# Nanobody variants against a Dermacoccus methyltransferase domain

The target was the methylated-DNA-[protein]-cysteine S-methyltransferase DNA binding domain-containing protein from Dermacoccus, possibly represented by a single domain.

Target sequence: MSAAGGTSRSEPRPHERAREELRERVVEVVHDVPEGAVTTYGDIAAVVGTGARQVGRIMSEGDAAWPWWRVTNAAGRLPEHLQAEALAAYREEGTPIRGDHADLRRARWRPGFDE

Starting nanobody (VHH) sequence: QVQLVESGGGVVQTGDSLMLSCTVSGHTLRYNVMGWFRQTPRKQREFVAAIFWLVGTPIYGNSVKGRFTVSRDNAKNMVYLRMNSLKPEDTAVYFCAVLPPNYQNDFDPDSAKYWGQGTQVTVSS

This is the structural model for those sequences.
Amino acid sequence: MSAAGGTSRSEPRPHERAREELRERVVEVVHDVPEGAVTTYGDIAAVVGTGARQVGRIMSEGDAAWPWWRVTNAAGRLPEHLQAEALAAYREEGTPIRGDHADLRRARWRPGFDE
Amino acid sequence: QVQLVESGGGVVQTGDSLMLSCTVSGHTLRYNVMGWFRQTPRKQREFVAAIFWLVGTPIYGNSVKGRFTVSRDNAKNMVYLRMNSLKPEDTAVYFCAVLPPNYQNDFDPDSAKYWGQGTQVTVSS
């Protein structure tokens, strides 16, 4: 049995740790979105102190187990390839729908605006 | 009800350090931004620093960047402002505030939901 002395894991640099922590906090907000509601990339960005594009990037790299259909752009839409699956989830959860996407006027939940 | 209580103000000399504290009760801070502002008698409140509660990310006003550090303690529901290299120009009443989610990194005092009573910081020559 040869020695396995070659595995030295690099410590994350401060900026890499900060990005991973940001990802974790975004995921926490995503899981806080109630069933039957949606929030936007911008809504999440506003509570974690980043931009909507960065939140969108985090969501695109996300786990299939996340309630990803509950997070949309400002029009209530997800990437085109996910829209059919999102609609099925909206129907199951009772999320208000407009056409082929979430109806933000009726479905939007905004973290930090509740008591 | 919601209460913000600042402490730690006082009279110090140029070049000194001072730490302000703000205790928040009656409000859940999870998705809020906590801000520090300061005011002199003839001016409107000036943004000093803020911290996004959930992530702990700080933002600083240009006049204090590099000298001041904002931090928070989740367990104690407290926000801190450590002020280093103090100058006479830092003399002011310092207020902590609860701010809503911030879409544009625009820390206008008029957006604050709640304010503390303020604590005086005086920096002598």

The site on the target comprised helical residues (Arg25, Glu28, Val29, Asp32, Gly42, Ala46, Val47, Val48) and loop residues (Gly49, Trp109, Pro111, Gly112, Phe113, Asp114), placing a hydrophobic patch beside charged side chains. Numbering is sequential along each chain and follows no antibody scheme.

All structures and binding changes were computed from modelled interfaces, not measured. Each variant was compared with the parent sequence, the best design up to that point.

## Y31I and L54A

Binder Tyr31 (CDR1) contacted target Val29, Val47, Trp109 and Pro111 and hydrogen-bonded to Asp32, while binder Leu54 (CDR2) lay against target Arg25. Under Y31I and L54A, predicted binding was worse. No reliable pose emerged, perhaps because both edits removed bulk and isoleucine cannot hydrogen-bond to the aspartate.

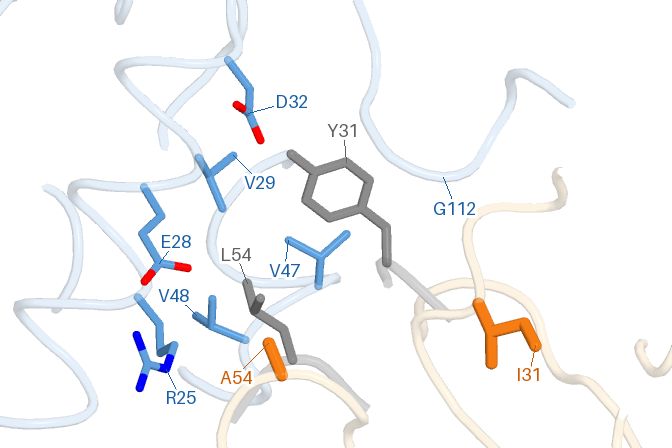
Y31I and L54A laid onto the parent's pose, with old side chains gray, new ones orange and target residues, including Arg25 and Asp32, blue. Throughout, dashed lines are the polar contacts of just the one model drawn; the text follows the consensus of the predictions, so the two can differ.

## Y31E and P101S

Tyr31 was edited together with binder Pro101 (CDR3), which rested against target Ala46, Val47, Gly112 and Phe113. The computed outcome for target engagement was a loss. The pose was uncertain. Glutamate may have been repelled by target Asp32, and serine lacks proline's rigid, nonpolar ring.

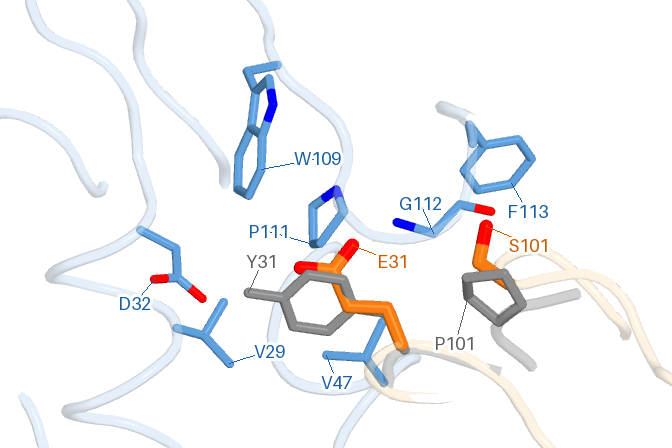
Y31E and P101S laid onto the parent's pose, near target Asp32, Val47 and Phe113.

## R30K and F52W

Binder Arg30 (CDR1) formed salt bridges with target Glu28 and Asp32, and binder Phe52 (CDR2) covered target Ala46 through Gly49. The pair appeared highly beneficial to predicted binding and was carried forward.

Lys30 kept the salt bridges and also lay against Glu28. Trp52 hydrogen-bonded to the target's Ala46 backbone, which a phenylalanine side chain cannot do, and binder Lys113 gained a bond to the target's Gly112 backbone. These additions may explain the gain, but neither edit was isolated.

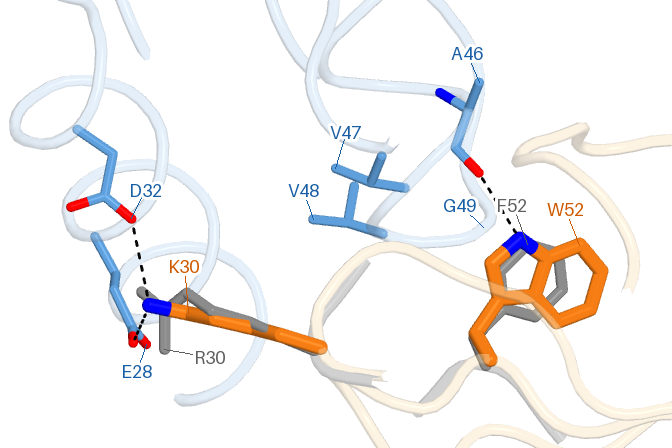
R30K and F52W with target Glu28, Asp32, Ala46 and Val47.

## P101R and N102Y

Pro101 sat between the target's Val47 helix and Phe113 loop, and binder Asn102 (CDR3) shared a backbone hydrogen bond with target Ala46. With these edits, the binder was expected to bind far less avidly. It could not be placed reliably, possibly because a long, charged arginine suited the proline's nonpolar niche poorly.

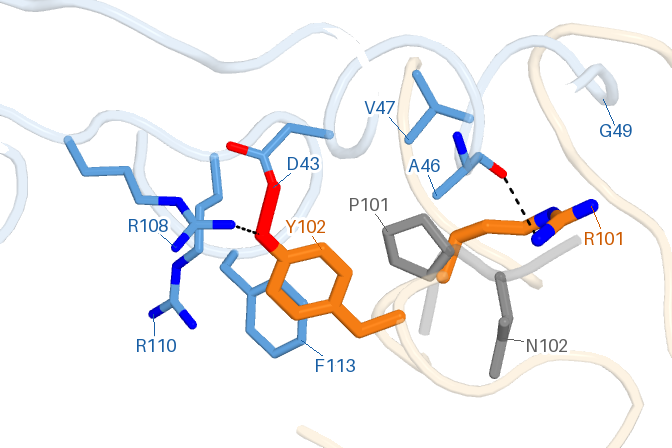
P101R and N102Y with target Ala46, Val47 and Phe113.

## P101L and Y103H

The same proline was replaced along with binder Tyr103 (CDR3), which lay against target Ala45 and Ala46. The variant was a much weaker predicted hit than the parent sequence, and its pose was unresolved. Leucine is nonpolar, so proline's shape or backbone restraint may have mattered, although His103 could also have contributed.

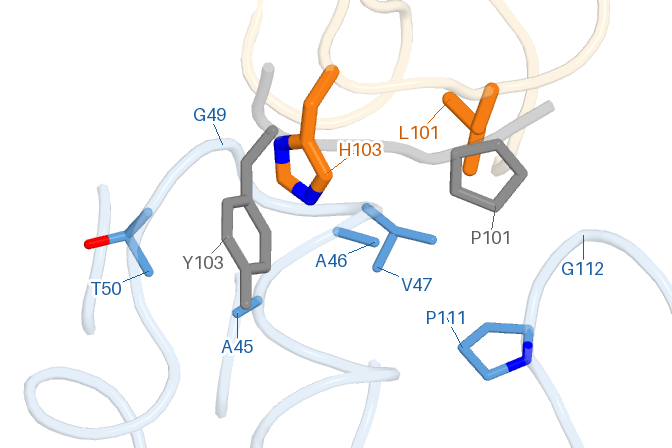
P101L and Y103H with target Ala45, Ala46 and Val47.

## Y31H and Y103D

Tyr31 spanned the hydrophobic patch and bonded to target Asp32, while Tyr103 met the target's Ala45 and Ala46. These edits left the nanobody a stronger predicted binder, and both were kept.

His31 hydrogen-bonded to target Asp32 and Glu115 and retained Val47 and Pro111, but lost Val29 and Trp109. Asp103 touched only Ala46. Histidine plausibly suited the acidic neighbors, though its contribution could not be separated from that of Asp103.

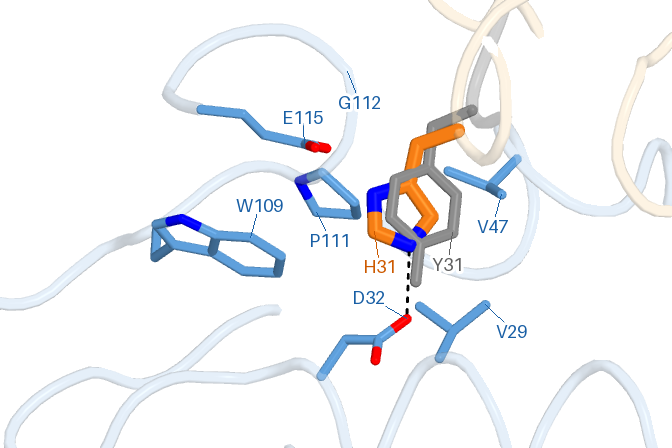
Y31H with target Asp32, Val47, Pro111 and Glu115.

## H31Y, W52L and L54Y

Binder His31 bridged target Asp32 and Glu115, Trp52 bonded to the target's Ala46 backbone, and Leu54 touched only target Arg25. Under the three edits, modelled binding was better, and this variant became the parent sequence.

Tyr31 regained target Val29. Tyr54 hydrogen-bonded to target Glu28 and the Arg25 backbone and extended over Val29, Val47 and Val48. Leu52 only grazed the target, and binder Asn102 and Asp103 lost their hold on target Ala46. The broad reach of Tyr54 may have outweighed these losses.

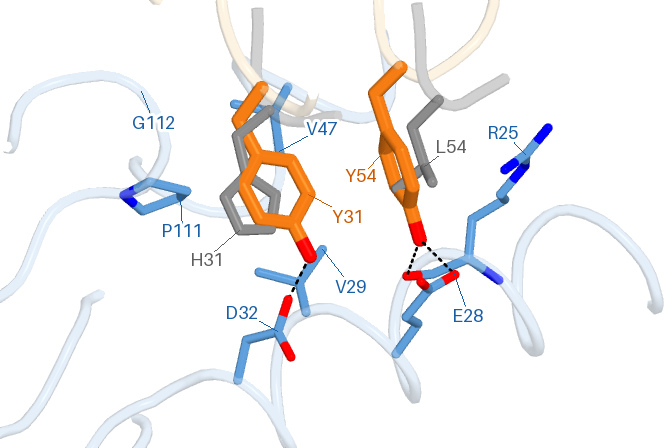
H31Y and L54Y with target Arg25, Glu28, Val29 and Asp32.

## Y54Q, K113L and Y114H

Tyr54 made the contacts just described. In CDR3, binder Lys113 bonded to the target's Gly112 backbone and touched its Phe113, whereas binder Tyr114 had no lasting contact. The predicted outcome for engagement was essentially no change, and the parent sequence was retained.

Gln54 preserved the tyrosine's hydrogen bonds with less packing, and Leu113 kept only target Phe113. Binder Lys30 lost target Glu28, but Tyr31 gained Trp109 and a bond to the Glu28 backbone, which perhaps compensated.

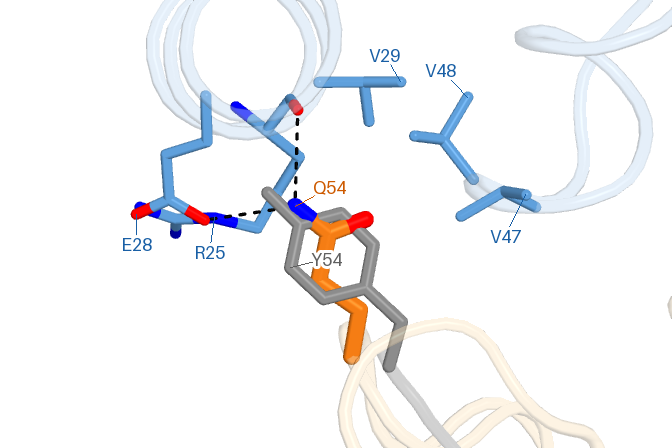
Y54Q with target Arg25, Glu28 and Val47.

## Y31H and L52R

Tyr31 contacted target Val29, Asp32, Val47 and Pro111, while Leu52 brushed target Ala46, Val47 and Gly49. The pair appeared severely detrimental to predicted binding.

His31 again reached target Glu115, and Arg52 touched only Gly49. Binder Lys30 lost target Glu28, and Tyr54 lost Val48 and its Arg25 backbone bond. Since His31 had been tolerated earlier, a charge beside this nonpolar surface was the likelier cause.

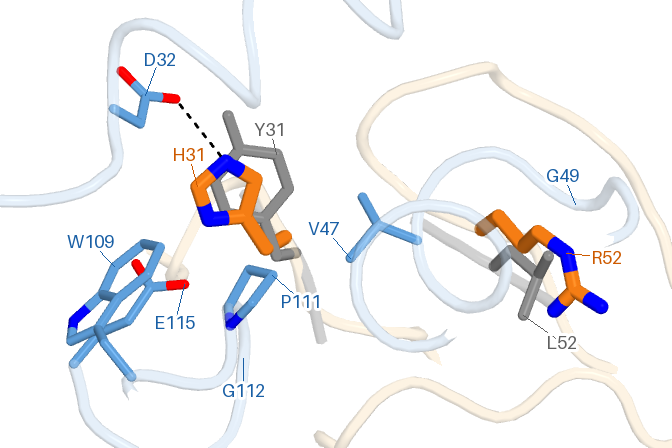
Y31H and L52R with target Asp32, Gly49 and Glu115.

## Y31H and Y54L

The two binder tyrosines shared target Val29 and Val47, and bonded to Asp32 and Glu28, respectively. With both replaced, the binder was predicted to bind about as before, so the parent sequence stood.

Leu54 kept only target Arg25 and Val47, while His31 added Trp109 and a bond to Glu115. These changes may have offset each other, and Tyr54 was evidently not indispensable in the model.

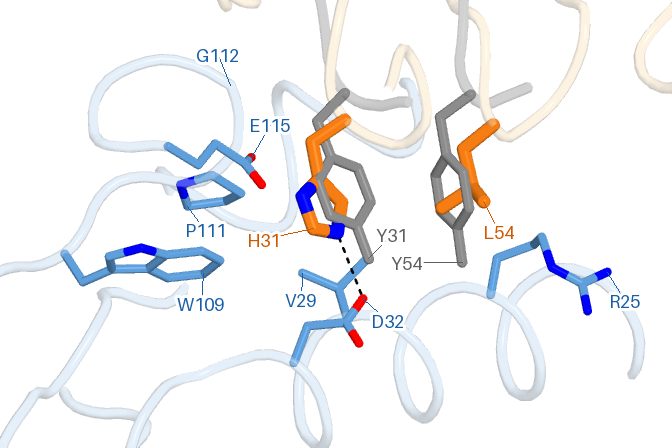
Y31H and Y54L with target Arg25, Asp32, Trp109 and Glu115.

## K30S, N32S and L52Y

Lys30 paired with target Glu28 and Asp32, binder Asn32 (CDR1) bonded to the target's Gly112 backbone, and Leu52 made only marginal contact. The variant was a comparable predicted hit to the parent sequence and was not adopted.

Ser30 lost the salt bridges, Ser32 kept the backbone bond, and Tyr52 settled against target Ala46 and Val47. Tyr54 loosened, while binder Pro101 and Asp103 gained target Arg110 and Gly42, respectively. New packing may have balanced the losses.

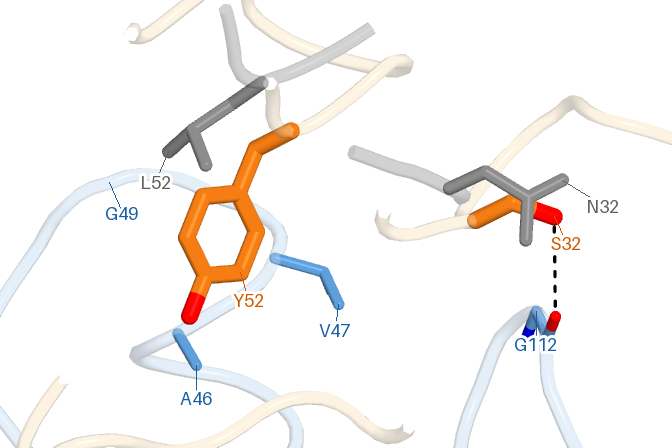
L52Y and N32S with target Ala46, Val47 and Gly112.

## Y31H and P101M

Binder Tyr31 and Pro101 both contacted target Val47. Replacing them left a far weaker predicted binder, without a dependable pose. His31 had been compatible with other variants, which pointed to the flexible methionine as a poor substitute for proline.

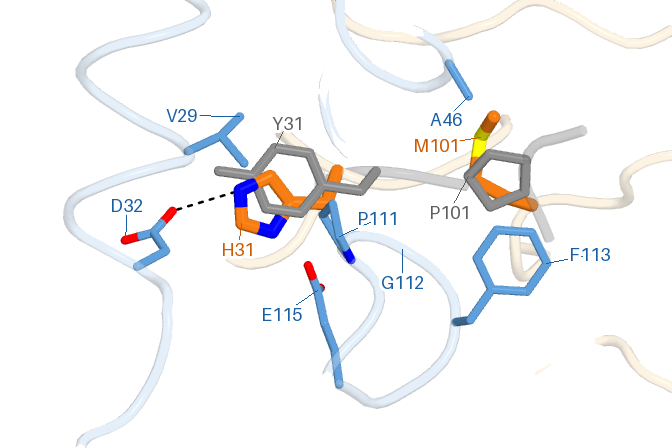
Y31H and P101M with target Asp32, Ala46 and Phe113.

## V55L and K113R

Binder Val55 (CDR2) lay against target Arg25 and Val48, and binder Lys113 engaged target Gly112 and Phe113. Under these conservative edits, computed binding was worse.

Leu55 kept the same partners, and Arg113 bonded to the target's Phe113 backbone instead. Binder Tyr54 lost target Val29 and Val47, and Pro101 lost Ala46, suggesting that the larger side chains displaced neighboring packing.

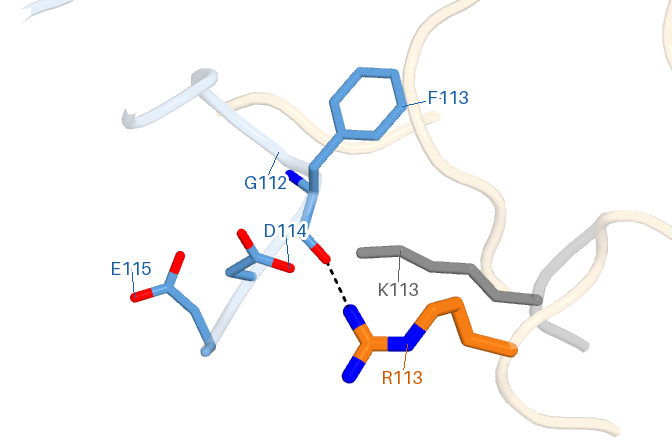
K113R with target Gly112, Phe113 and Asp114.

## P101D, N102Y and Y114R

Pro101 occupied its nonpolar niche, Asn102 by then only skimmed target Ala46, and Tyr114 had no stable partner. The predicted outcome for engagement was a large loss.

Asp101 formed a salt bridge with target Arg110 but left Ala46, Val47 and Gly112. Tyr102 touched target Ala46, Arg114 remained unengaged, and Tyr54 lost target Val29 and Val47. The new ion pair apparently could not replace the hydrophobic packing.

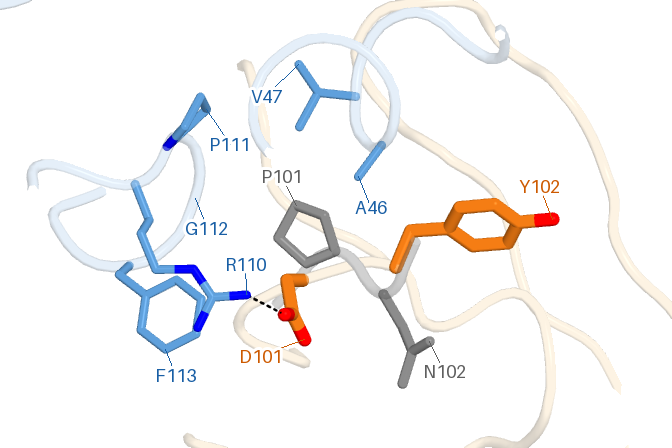
P101D and N102Y with target Ala46, Arg110 and Phe113.

## K30A, L52Y and Y54R

Lys30 supplied the salt bridges, Leu52 sat loosely near target Val47, and Tyr54 stretched from target Arg25 to Val48. The combination appeared strongly detrimental to modelled binding and gave no trustworthy pose. Tyr52 and a small residue at position 30 had been tolerated together, so Arg54, possibly repelled by target Arg25, was the main suspect.

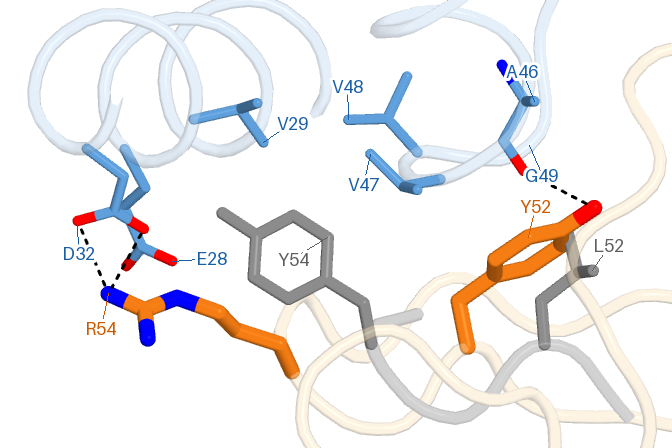
Y54R and L52Y with target Glu28, Val29 and Val47.

## Y31F, N32H and V55A

Binder Tyr31 bonded to target Asp32, Asn32 bonded to the target's Gly112 backbone, and Val55 touched target Arg25 and Val48. With these edits, the binder was expected to bind less avidly.

His32 and Ala55 kept those partners, but Phe31, lacking a hydroxyl, lost target Asp32. Binder Lys30 and Tyr54 also lost contacts with target Glu28. Weaker engagement of these acidic residues was a plausible cause.

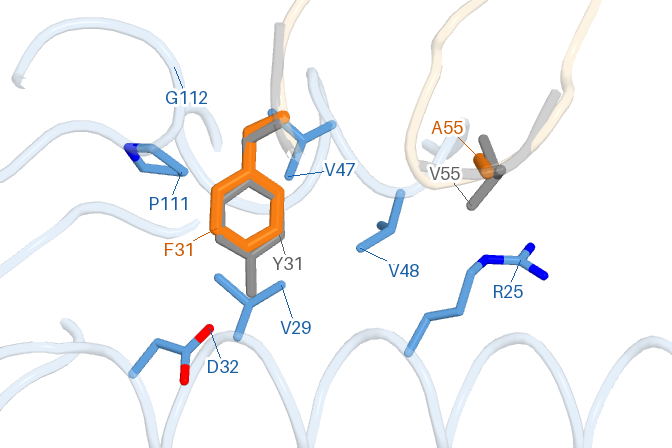
Y31F and V55A with target Arg25, Asp32 and Val48.

## K30F, Y31H and P101I

Lys30 and Tyr31 both engaged target Asp32, and Pro101 adjoined target Phe113. The variant was a far weaker predicted hit than the parent sequence, and its placement was unreliable. Loss of the proline fitted earlier results, although phenylalanine beside the target's acidic residues may also have hurt.

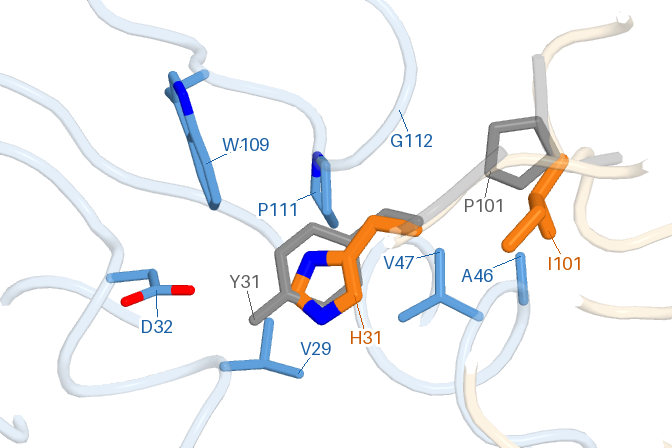
K30F, Y31H and P101I, showing the latter two laid onto the parent's pose near target Asp32 and Val47.

## Y31F, L52N and P101N

Binder Tyr31, Leu52 and Pro101 all bordered target Val47, the leucine only lightly. The edits left a much weaker predicted binder with no well-defined pose. Polar amides facing a hydrophobic surface, together with the missing hydroxyl, probably contributed.

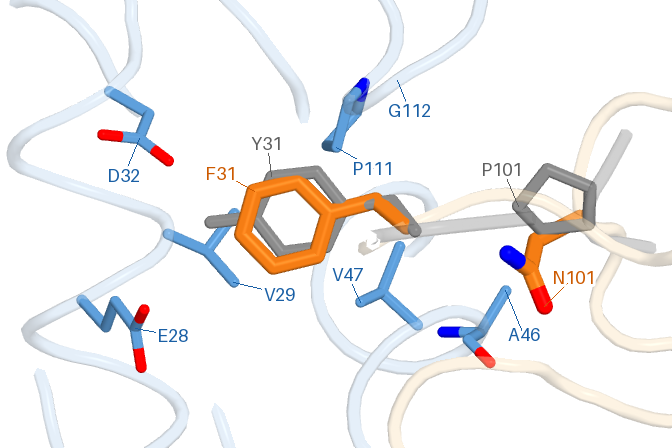
Y31F and P101N with target Asp32, Ala46 and Val47.

## Final design

The best design arose from H31Y, W52L and L54Y, and differed from the start by R30K, F52L, L54Y and Y103D. Its interface was modelled with confidence, and its predicted binding was far better than that of the starting nanobody.

Final sequence: QVQLVESGGGVVQTGDSLMLSCTVSGHTLKYNVMGWFRQTPRKQREFVAAILWYVGTPIYGNSVKGRFTVSRDNAKNMVYLRMNSLKPEDTAVYFCAVLPPNDQNDFDPDSAKYWGQGTQVTVSS

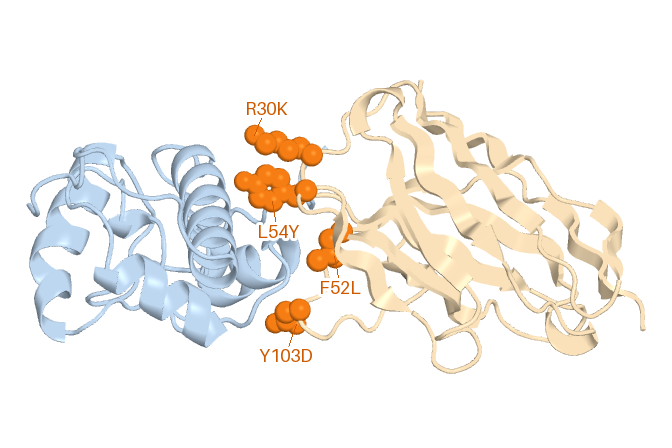
The final complex, with the target pale blue, the binder pale orange and side chains differing from the start as orange spheres.

## What the target favored

The predictions most consistently favored binder Pro101 against target Ala46, Val47, Gly112 and Phe113. Every variant replacing it lost, although each carried other edits. At binder position 31, they favored a hydrogen-bonding ring, tyrosine or histidine, able to reach both target Asp32 and the hydrophobic patch. At position 54, tyrosine combined packing with bonds to target Arg25 and Glu28, while glutamine and leucine were tolerated in combination.

Binder Lys30 complemented the target's acidic pair but was replaceable in one variant. Val55 fitted against target Arg25 and Val48, and binder Asn32 and Lys113 supplied hydrogen bonds to the target's Gly112 backbone. Position 52 accepted leucine or aromatic residues. The predictions argued against replacing Pro101, removing the hydrogen-bond donor at position 31, or placing arginine at position 52 or 54.